Scientist: The target is translation initiation factor SUI1 from Pleistophoridae: MSHELTPMDNEKQIHVRIQQIYGKKKVTTITGIEDEMITDILKELRRKLSCGGNLSKDKKVVQLQGDYSFSIGDVLGRMLGDVKIVVHGKK

The starting nanobody, numbered sequentially along its chain, is: QVQLVESGGGLVQPGRSLRLSCAASGYSGIPFLMAWYRQAPGKQRELVASIIRSGSTKYADSVKGRFTISRDNGKNTVYLQMNSLKPEDTAVYYCNVRPGDYWGQGTQVTVSS

Structure prediction before any mutation:
């Protein structure tokens, strides 16, 4: 009944980054969401945050229109429970 | 430990109904996604229906209008009401929850004269 944990096995994490794009527009990108949930997560985030958003062409990245660095951790945490969420660049 | 326990399977005649249930005991919080899959002998496991925490649902084309997925978030339990059962619905039915990708052991549904 023993197993050994590796950093890869224990580091399933959701990563959130804020990027400034052309002009003063910012986007929030979210990676690490399981494929089976990602479309539904996008829909729920757009509803809860009242924002636009899309998936990347490989359907691995959620992109939200706007800077949600302040609120995204709480919103995702309430949706997903104990999943580790890392918000990069948060002040 | 998270344990998913399906119940409600059995042998029924075509045209009859069954109701499956699956409780996700030990799950921390409320699963975002709960789903039913099925696997018939010699076939790949397929999604039957899914429901997210807010109640939005998806169904395989083969079961639309006949099956209804629902959930009780207070009990972390997902249900599948299966009406108008056909021999083609014969399979082992599996419960799945996400995040975490937890699976139950399966419950057999057999639709036969």
């Amino acid at each position: 009944m023993s197993h050994e944990l590796t950093p890869m096995d224990n580091e399933k994490q959701i990563h959130v980054r804020i990027q400034q794009i052309y002009g003063k527009k910012k986007v929030t990108t979210i990676t690490g969401i399981e494929d089976e949930m990602i479309t539904d997560i996008l829909k729920e985030l757009r509803r809860k945050l009242s924002c636009g958003g899309n998936l990347s062409k490989d359907k691995k990245v959620v992109q939200l229109q706007g800077d949600y660095s302040f609120s995204i951790g709480d919103v995702l945490g309430r949706m997903l429970g104990d999943v580790k969420i890392v918000v990069h660049g948060k002040k | 430990q998270v344990q998913l326990v399906e119940s409600g399977g059995g042998l029924v005649q075509p045209g009859r109904s069954l109701r499956l249930s699956c409780a996700a005991s030990g799950y921390s919080g409320i699963p975002f996604l709960m789903a039913w899959y099925r696997q018939a002998p010699g076939k790949q496991r397929e999604l039957v229906a899914s429901i997210i925490r807010s109640g939005s649902t998806k169904y395989a084309d083969s079961v639309k209008g006949r099956f209804t997925i629902s959930r009780d978030n207070g009990k972390n339990t997902v249900y599948l009401q299966m009406n108008s059962l056909k021999p083609e619905d014969t399979a082992v039915y599996y419960c799945n929850v996400r995040p975490g990708d937890y699976w139950g052991q399966g419950t057999q549904v057999t639709v036969s004269s």

Colleague: All the structures and binding changes here come from a computational model of the interface, not from measurement.

Scientist: Does the I52H variant weaken or strengthen association with the target?

Colleague: It weakens it greatly, by prediction. The binder's Ile52, in CDR2, rests against the target's helical residues Asp40 and Glu44. With histidine there is no reliable bound arrangement, so a flat, polar ring may be a poor substitute for that branched hydrocarbon.

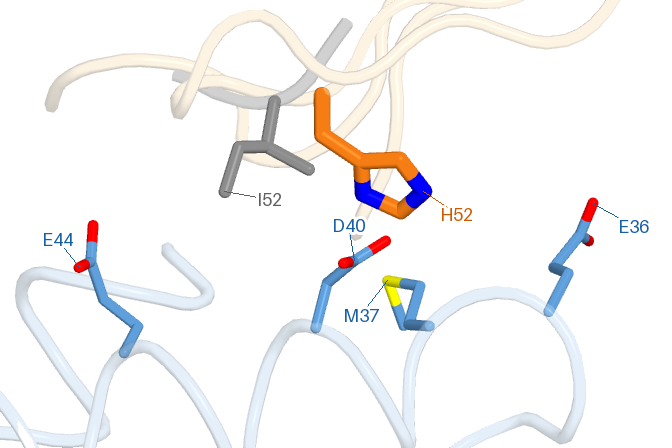
I52H, with the old side chain in gray, the new one in orange, and target residues Glu36, Met37, Asp40 and Glu44 in blue. Each close-up shows one of several predicted models, with close polar atoms joined by dashes; the description keeps to bonds found in a majority of the models.

Scientist: Is it correct to say that G100T outperforms the starting design?

Colleague: No, it is predicted to do far worse. Gly100, in the binder's CDR3, hydrogen-bonds through its backbone to target Glu34. The threonine variant cannot be placed with confidence, perhaps because a side chain that branches so near the backbone crowds the loop.

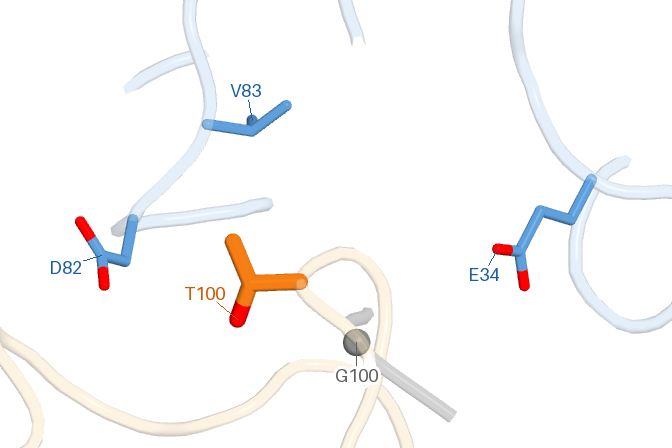
G100T beside target Glu34, Asp82 and Val83.

Scientist: Does D101N make the binder less effective?

Colleague: No, more effective in the model, so it is carried forward. This CDR3 position only grazes target Glu34 with either residue, and the contacts don't explain the gain. Removing a negative charge near an acidic surface may help.

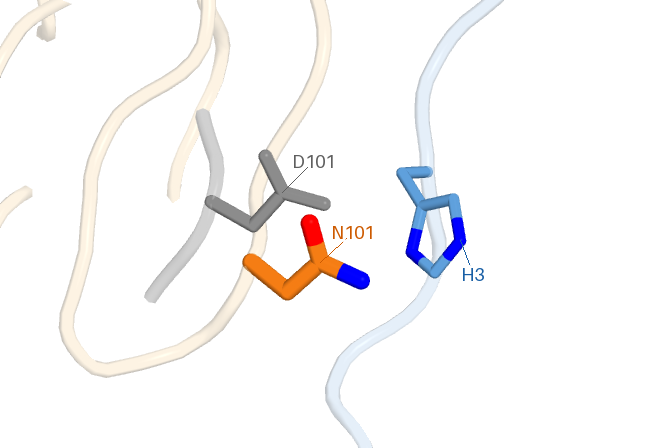
D101N with target His3.

Scientist: Would P99L with Y102L count as affinity maturation?

Colleague: No, predicted affinity falls far below that of the best design so far. In CDR3, Pro99 nestles against the target's hydrophobic Met37, Leu80 and Val83, while binder Tyr102 meets target Leu5. The leucines are hydrophobic too, yet give no convincing complex. Either replacement could be responsible.

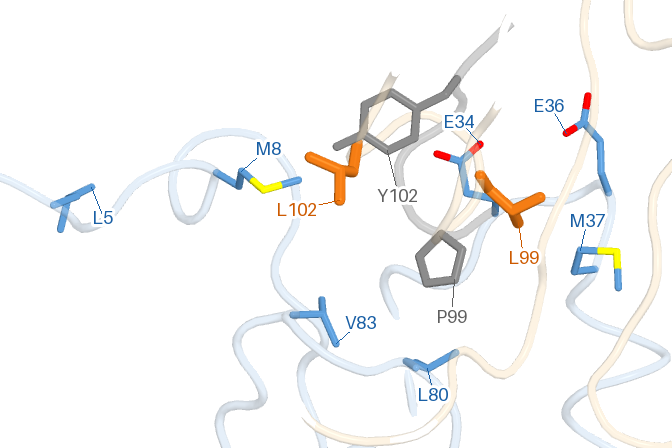
P99L and Y102L among target residues including Leu5, Met37, Leu80 and Val83.

Scientist: Is complex formation favored or disfavored by F32W with L33H?

Colleague: Strongly disfavored, the model says. In CDR1, Phe32 lies across target Met37, Asp40, Ile41, Glu44, Met79 and Leu80, and its neighbor Leu33 touches target Glu36 and Met37. The variant has no dependable placement. A larger ring might overfill the site, or histidine might spoil the hydrophobic contact.

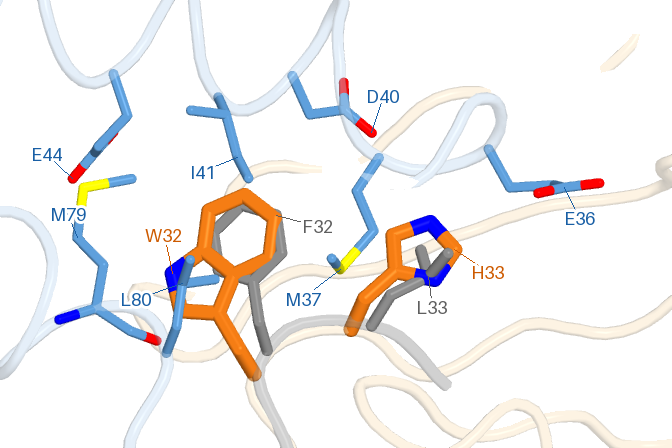
F32W and L33H with target Glu36, Met37, Asp40, Ile41, Glu44, Met79 and Leu80.

Scientist: How does binding shift, if at all, with I52M and P99I?

Colleague: Predicted binding shifts sharply downward. The pair alters both CDR2's contact with target Asp40 and Glu44 and CDR3's contact with the hydrophobic patch, and the new arrangement is too uncertain to read. Proline's ring may hold CDR3 in shape, but its part isn't isolated.

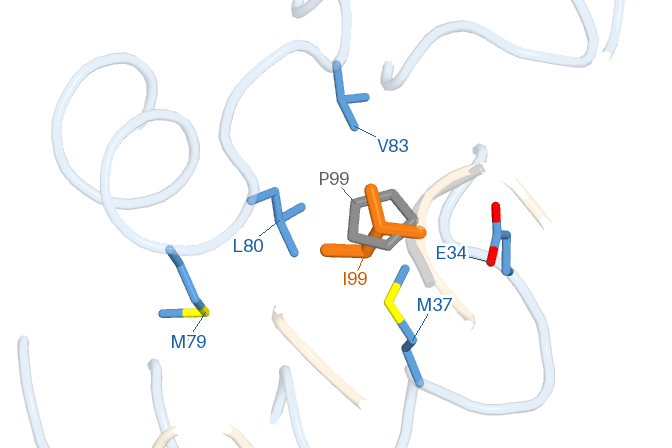
P99I, laid onto the earlier design's pose, near target Met37, Leu80 and Val83.

Scientist: Does I52S weaken or strengthen the association?

Colleague: It is predicted to weaken it greatly. Where isoleucine leans on target Asp40 and Glu44, serine scarcely reaches Asp40. The binder shifts, and its Phe32 loses touch with target Glu44. Along with the histidine result, this suggests that isoleucine's nonpolar shape supports this arrangement.

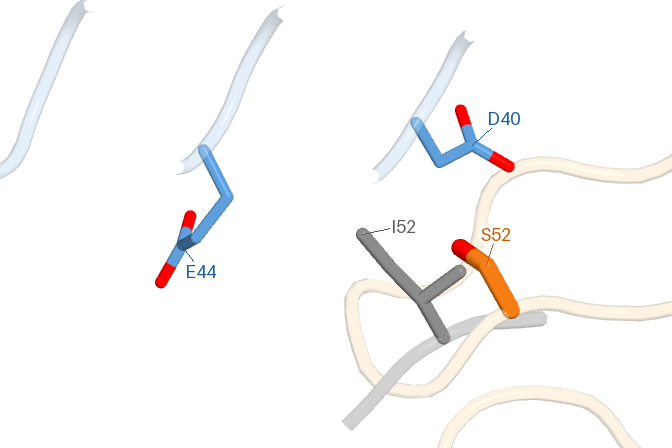
I52S beside target Asp40 and Glu44.

Scientist: Does S54R with R98F outperform the best design so far?

Colleague: No, its computed binding is much poorer. Ser54 in CDR2 hydrogen-bonds to target Glu44, and Arg98 in CDR3 forms salt bridges with target Glu34 and Glu36. No trustworthy complex emerges for the variant. Phenylalanine cannot pair with those charges, though the long arginine at 54 might also interfere.

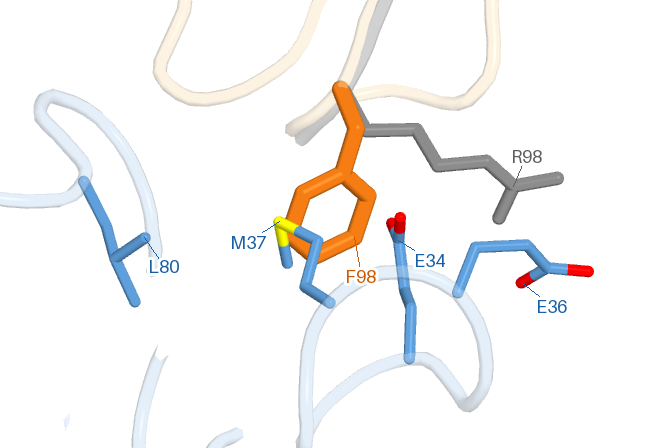
R98F, laid onto the earlier design's pose, with target Glu34, Glu36, Met37 and Leu80.

Scientist: Does S28D render the binder less effective?

Colleague: Yes, less effective by prediction. In the best design so far, Ser28 of CDR1 hydrogen-bonds to target Asp82. Aspartate still touches that residue, but trades the bond for neighboring negative charges, which probably repel.

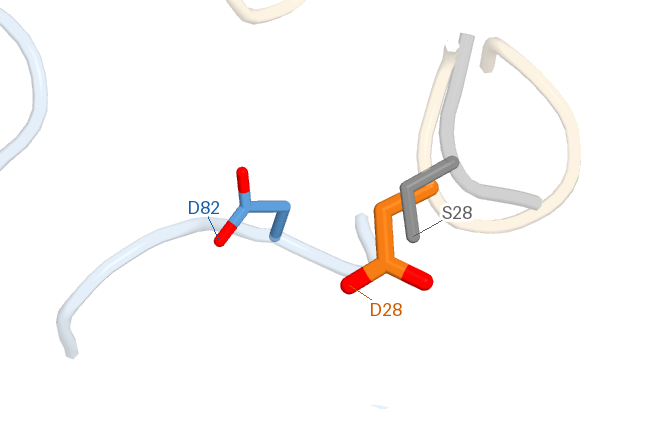
S28D beside target Asp82.

Scientist: Would R98Y be an affinity-maturing replacement?

Colleague: No, it severely erodes predicted affinity. The binder's arginine lies against target Met37 while pairing with Glu34 and Glu36, and tyrosine leaves the docking uncertain. With position 98 changed alone, the likeliest reading is that these glutamates call for a positive charge, which neither aromatic replacement supplies.

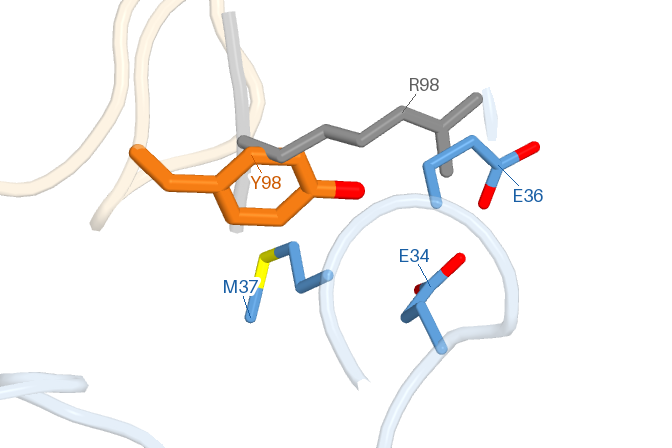
R98Y with target Glu34, Glu36 and Met37.

Scientist: Do I52M and G100S together favor or disfavor complex formation?

Colleague: They disfavor it in the model. Binder Met52 touches target Met37 and Asp40 rather than Asp40 and Glu44. Binder Ser100 gives up glycine's bond to target Glu34 and hydrogen-bonds to the backbone of Leu80 and Asp82.

The binder also moves. Its Tyr27 bonds to the backbone of target Leu80, and its Arg53 leaves target Arg78 for a salt bridge with Glu44. However, its Lys58 loses a salt bridge with target Asp40, and its Phe32 parts from target Glu44. The new bonds apparently don't repay the losses.

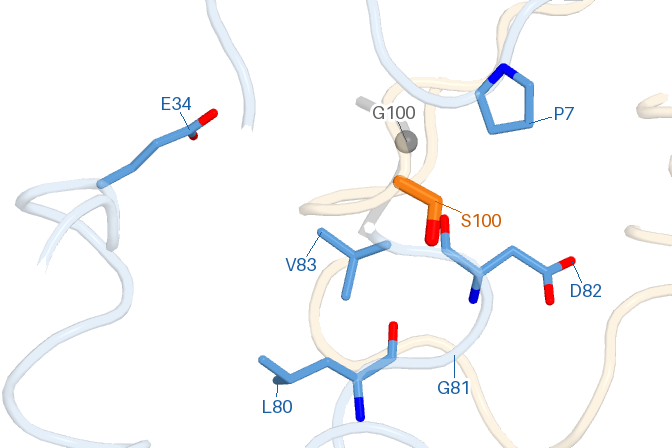
G100S among target residues including Glu34, Leu80 and Asp82.

Scientist: Can you tell me how binding shifts with P99W?

Colleague: Steeply downward, according to the prediction. The binder's compact proline fits against target Met37, Leu80 and Val83, whereas tryptophan yields no credible fit. As the leucine and isoleucine variants hinted, hydrophobicity alone seems insufficient here, and proline's size or rigidity probably matters.

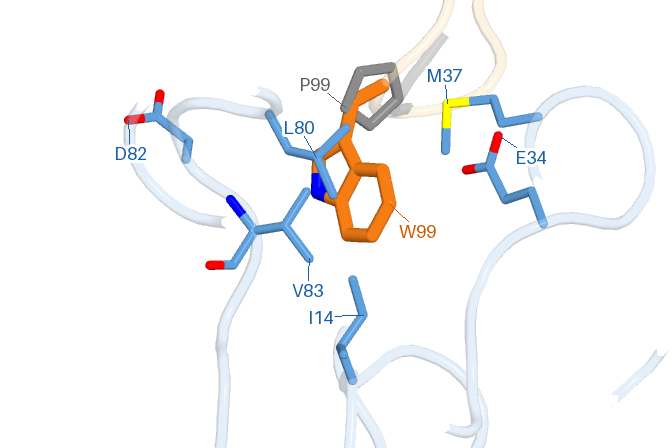
P99W, laid onto the earlier design's pose, near target Met37, Leu80 and Val83.

Scientist: Does P99W combined with Y102V weaken or strengthen association?

Colleague: It greatly weakens modelled association relative to the best design so far. Again the binder can't be reliably positioned. Shrinking its Tyr102, which contacts target Leu5, doesn't rescue the tryptophan.

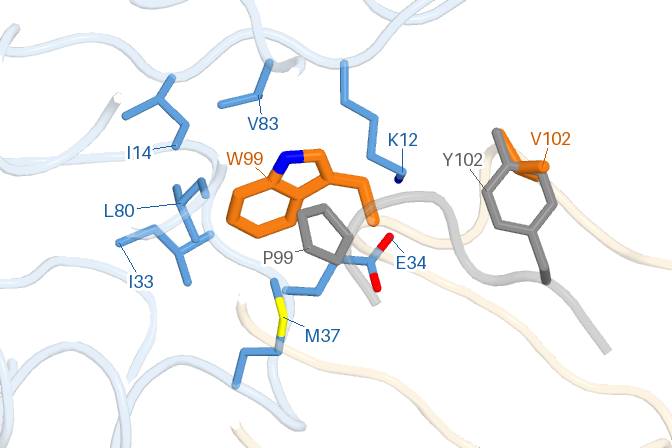
P99W and Y102V with target residues including Ile14, Met37, Leu80 and Val83.

Scientist: Is it correct that R53L outperforms the best design so far?

Colleague: Yes, it is predicted to bind better, and it is kept alongside D101N. In CDR2, arginine's hydrogen bond to the backbone of target Arg78 gives way to leucine resting on target Met79. Nonpolar contact with methionine may be worth more than a bond that water can also provide.

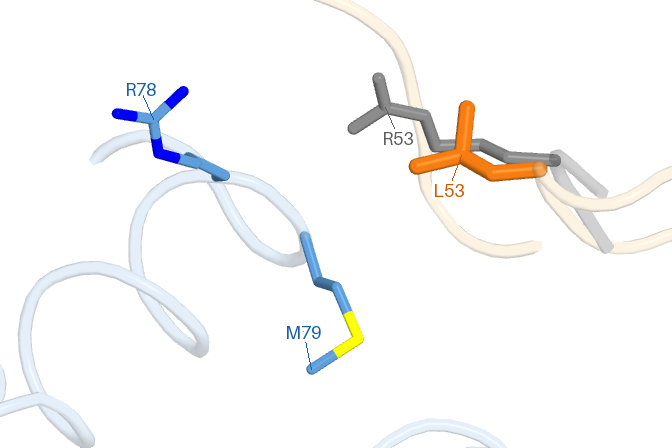
R53L beside target Arg78 and Met79.

Scientist: Does N101L make the binder less effective?

Colleague: Yes, expected binding drops, so Asn101 stays. Asparagine brushes target Glu34, while leucine, in a shifted complex, only skims target Leu5 and Pro7. Such light contacts explain little, but simply being uncharged seems not to be enough here.

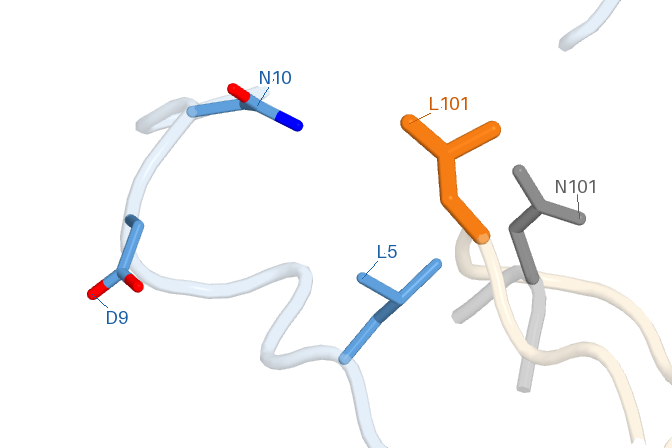
N101L with target Leu5, Asp9 and Asn10.

Scientist: Would S28I with G100A be considered affinity-maturing?

Colleague: Yes, predicted affinity rises, and both are carried forward. Binder Ile28 loses serine's hydrogen bond to target Asp82 and lightly touches Leu80 and Gly81. Binder Ala100 loses the backbone bond to target Glu34 and just reaches Leu80, Asp82 and Val83.

The gain may come from how the binder resettles. Its Ile30 now lies against target Glu44 and makes a backbone-to-backbone hydrogen bond with Met79, and its framework Tyr37 meets target Thr6. Meanwhile its Ile52 and Leu53 lose their earlier packing. Neither replacement can be credited alone.

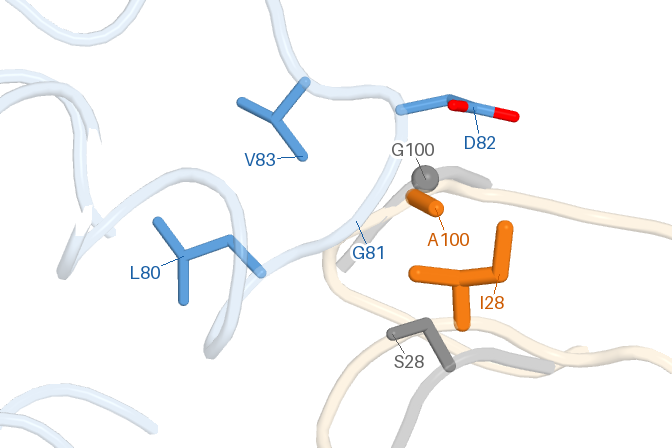
S28I and G100A, with the old binder laid onto the new pose, near target Leu80, Gly81, Asp82 and Val83.

Scientist: Is complex formation favored or disfavored by N96R with A100V?

Colleague: Heavily disfavored in the prediction, with no well-defined complex. Both original CDR3 residues make only glancing contact, Asn96 with target Pro7 and Ala100 with target Leu80, Asp82 and Val83. Valine branches like threonine and may likewise crowd the loop, but the bulky arginine could also be to blame.

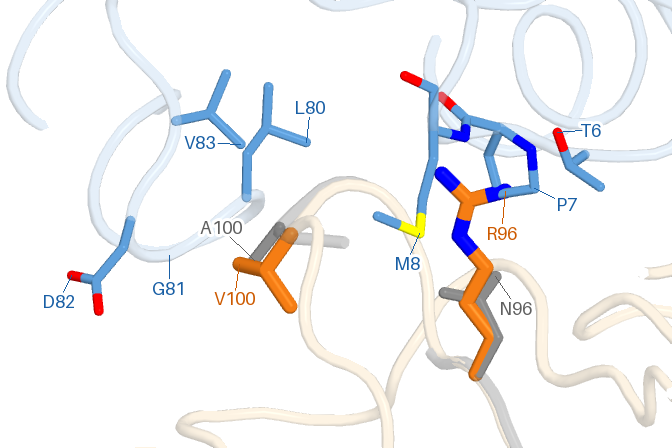
N96R and A100V, laid onto the earlier design's pose, near target Pro7, Leu80, Asp82 and Val83.

Scientist: How does binding shift, if at all, with L53R?

Colleague: Far downward in the model, so leucine stays. Binder Leu53 now hardly meets target Asp40, whereas arginine forms a salt bridge with target Glu44 and both touches Met79 and bonds to its backbone. But the binder shifts. Although its Ile52 regains target Asp40, its Ile30 loses both Glu44 and the bond to Met79, and its Phe32 loses Glu44. Arginine seems to compete with CDR1 for the same target residues.

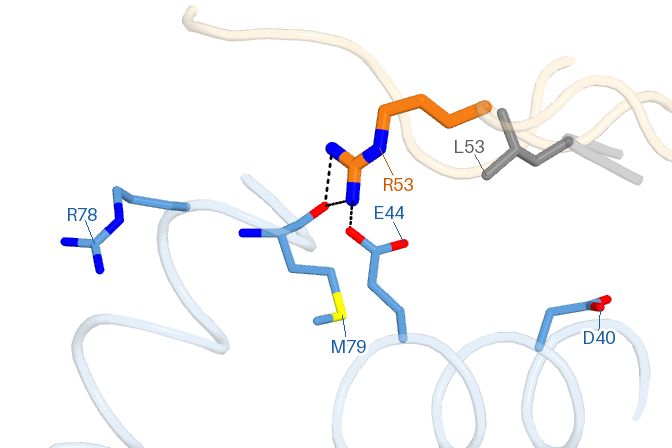
L53R with target Asp40, Glu44, Arg78 and Met79.

Scientist: Which design is best overall?

Colleague: The one carrying S28I, R53L, G100A and D101N, which has a confidently modelled interface and is predicted to bind far better than the start: QVQLVESGGGLVQPGRSLRLSCAASGYIGIPFLMAWYRQAPGKQRELVASIILSGSTKYADSVKGRFTISRDNGKNTVYLQMNSLKPEDTAVYYCNVRPANYWGQGTQVTVSS

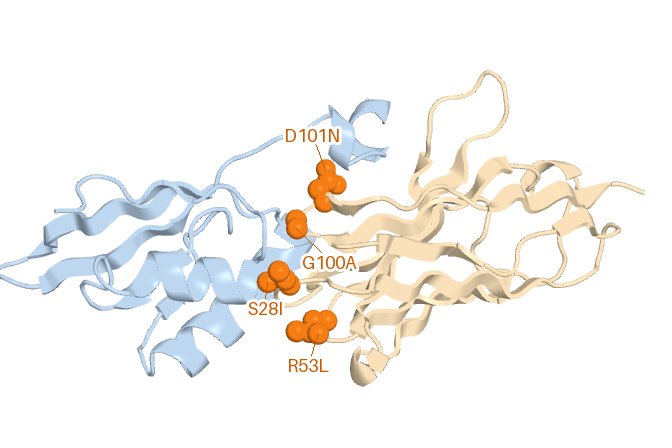
The whole final complex, with the target in pale blue, the binder in pale orange and the side chains that differ from the start as orange spheres.

Scientist: So what does this target want from a binder?

Colleague: The predictions favor a closely fitted hydrophobic center. The binder's aromatic Phe32, aliphatic Leu33 and compact Pro99 together cover the target's surface around Met37 and Leu80, and its Ile30 adds a backbone bond to target Met79. Binder Tyr37, Arg45 and Trp103 contribute framework contact with the target's Leu5 to Pro7 stretch.

Around that center, they favor positive charges and hydrogen-bond donors facing the target's acids. In the final complex, binder Arg98 pairs with target Glu34 and binder Lys58 with target Glu36, while binder Ser54 and Tyr102 hydrogen-bond to target Asp40 and Asp82, respectively.

Elsewhere on the binder, they prefer leucine at 53, asparagine at 101, and isoleucine at 28 together with a small alanine at 100. Ile52 is safest kept, though its replacements all precede the loss of its packing. The things to avoid are negative charge at 28 or 101, aromatics at 98, bulk at 99, branching at 100, and arginine at 53, whose attractive contacts appear to cost more than they bring.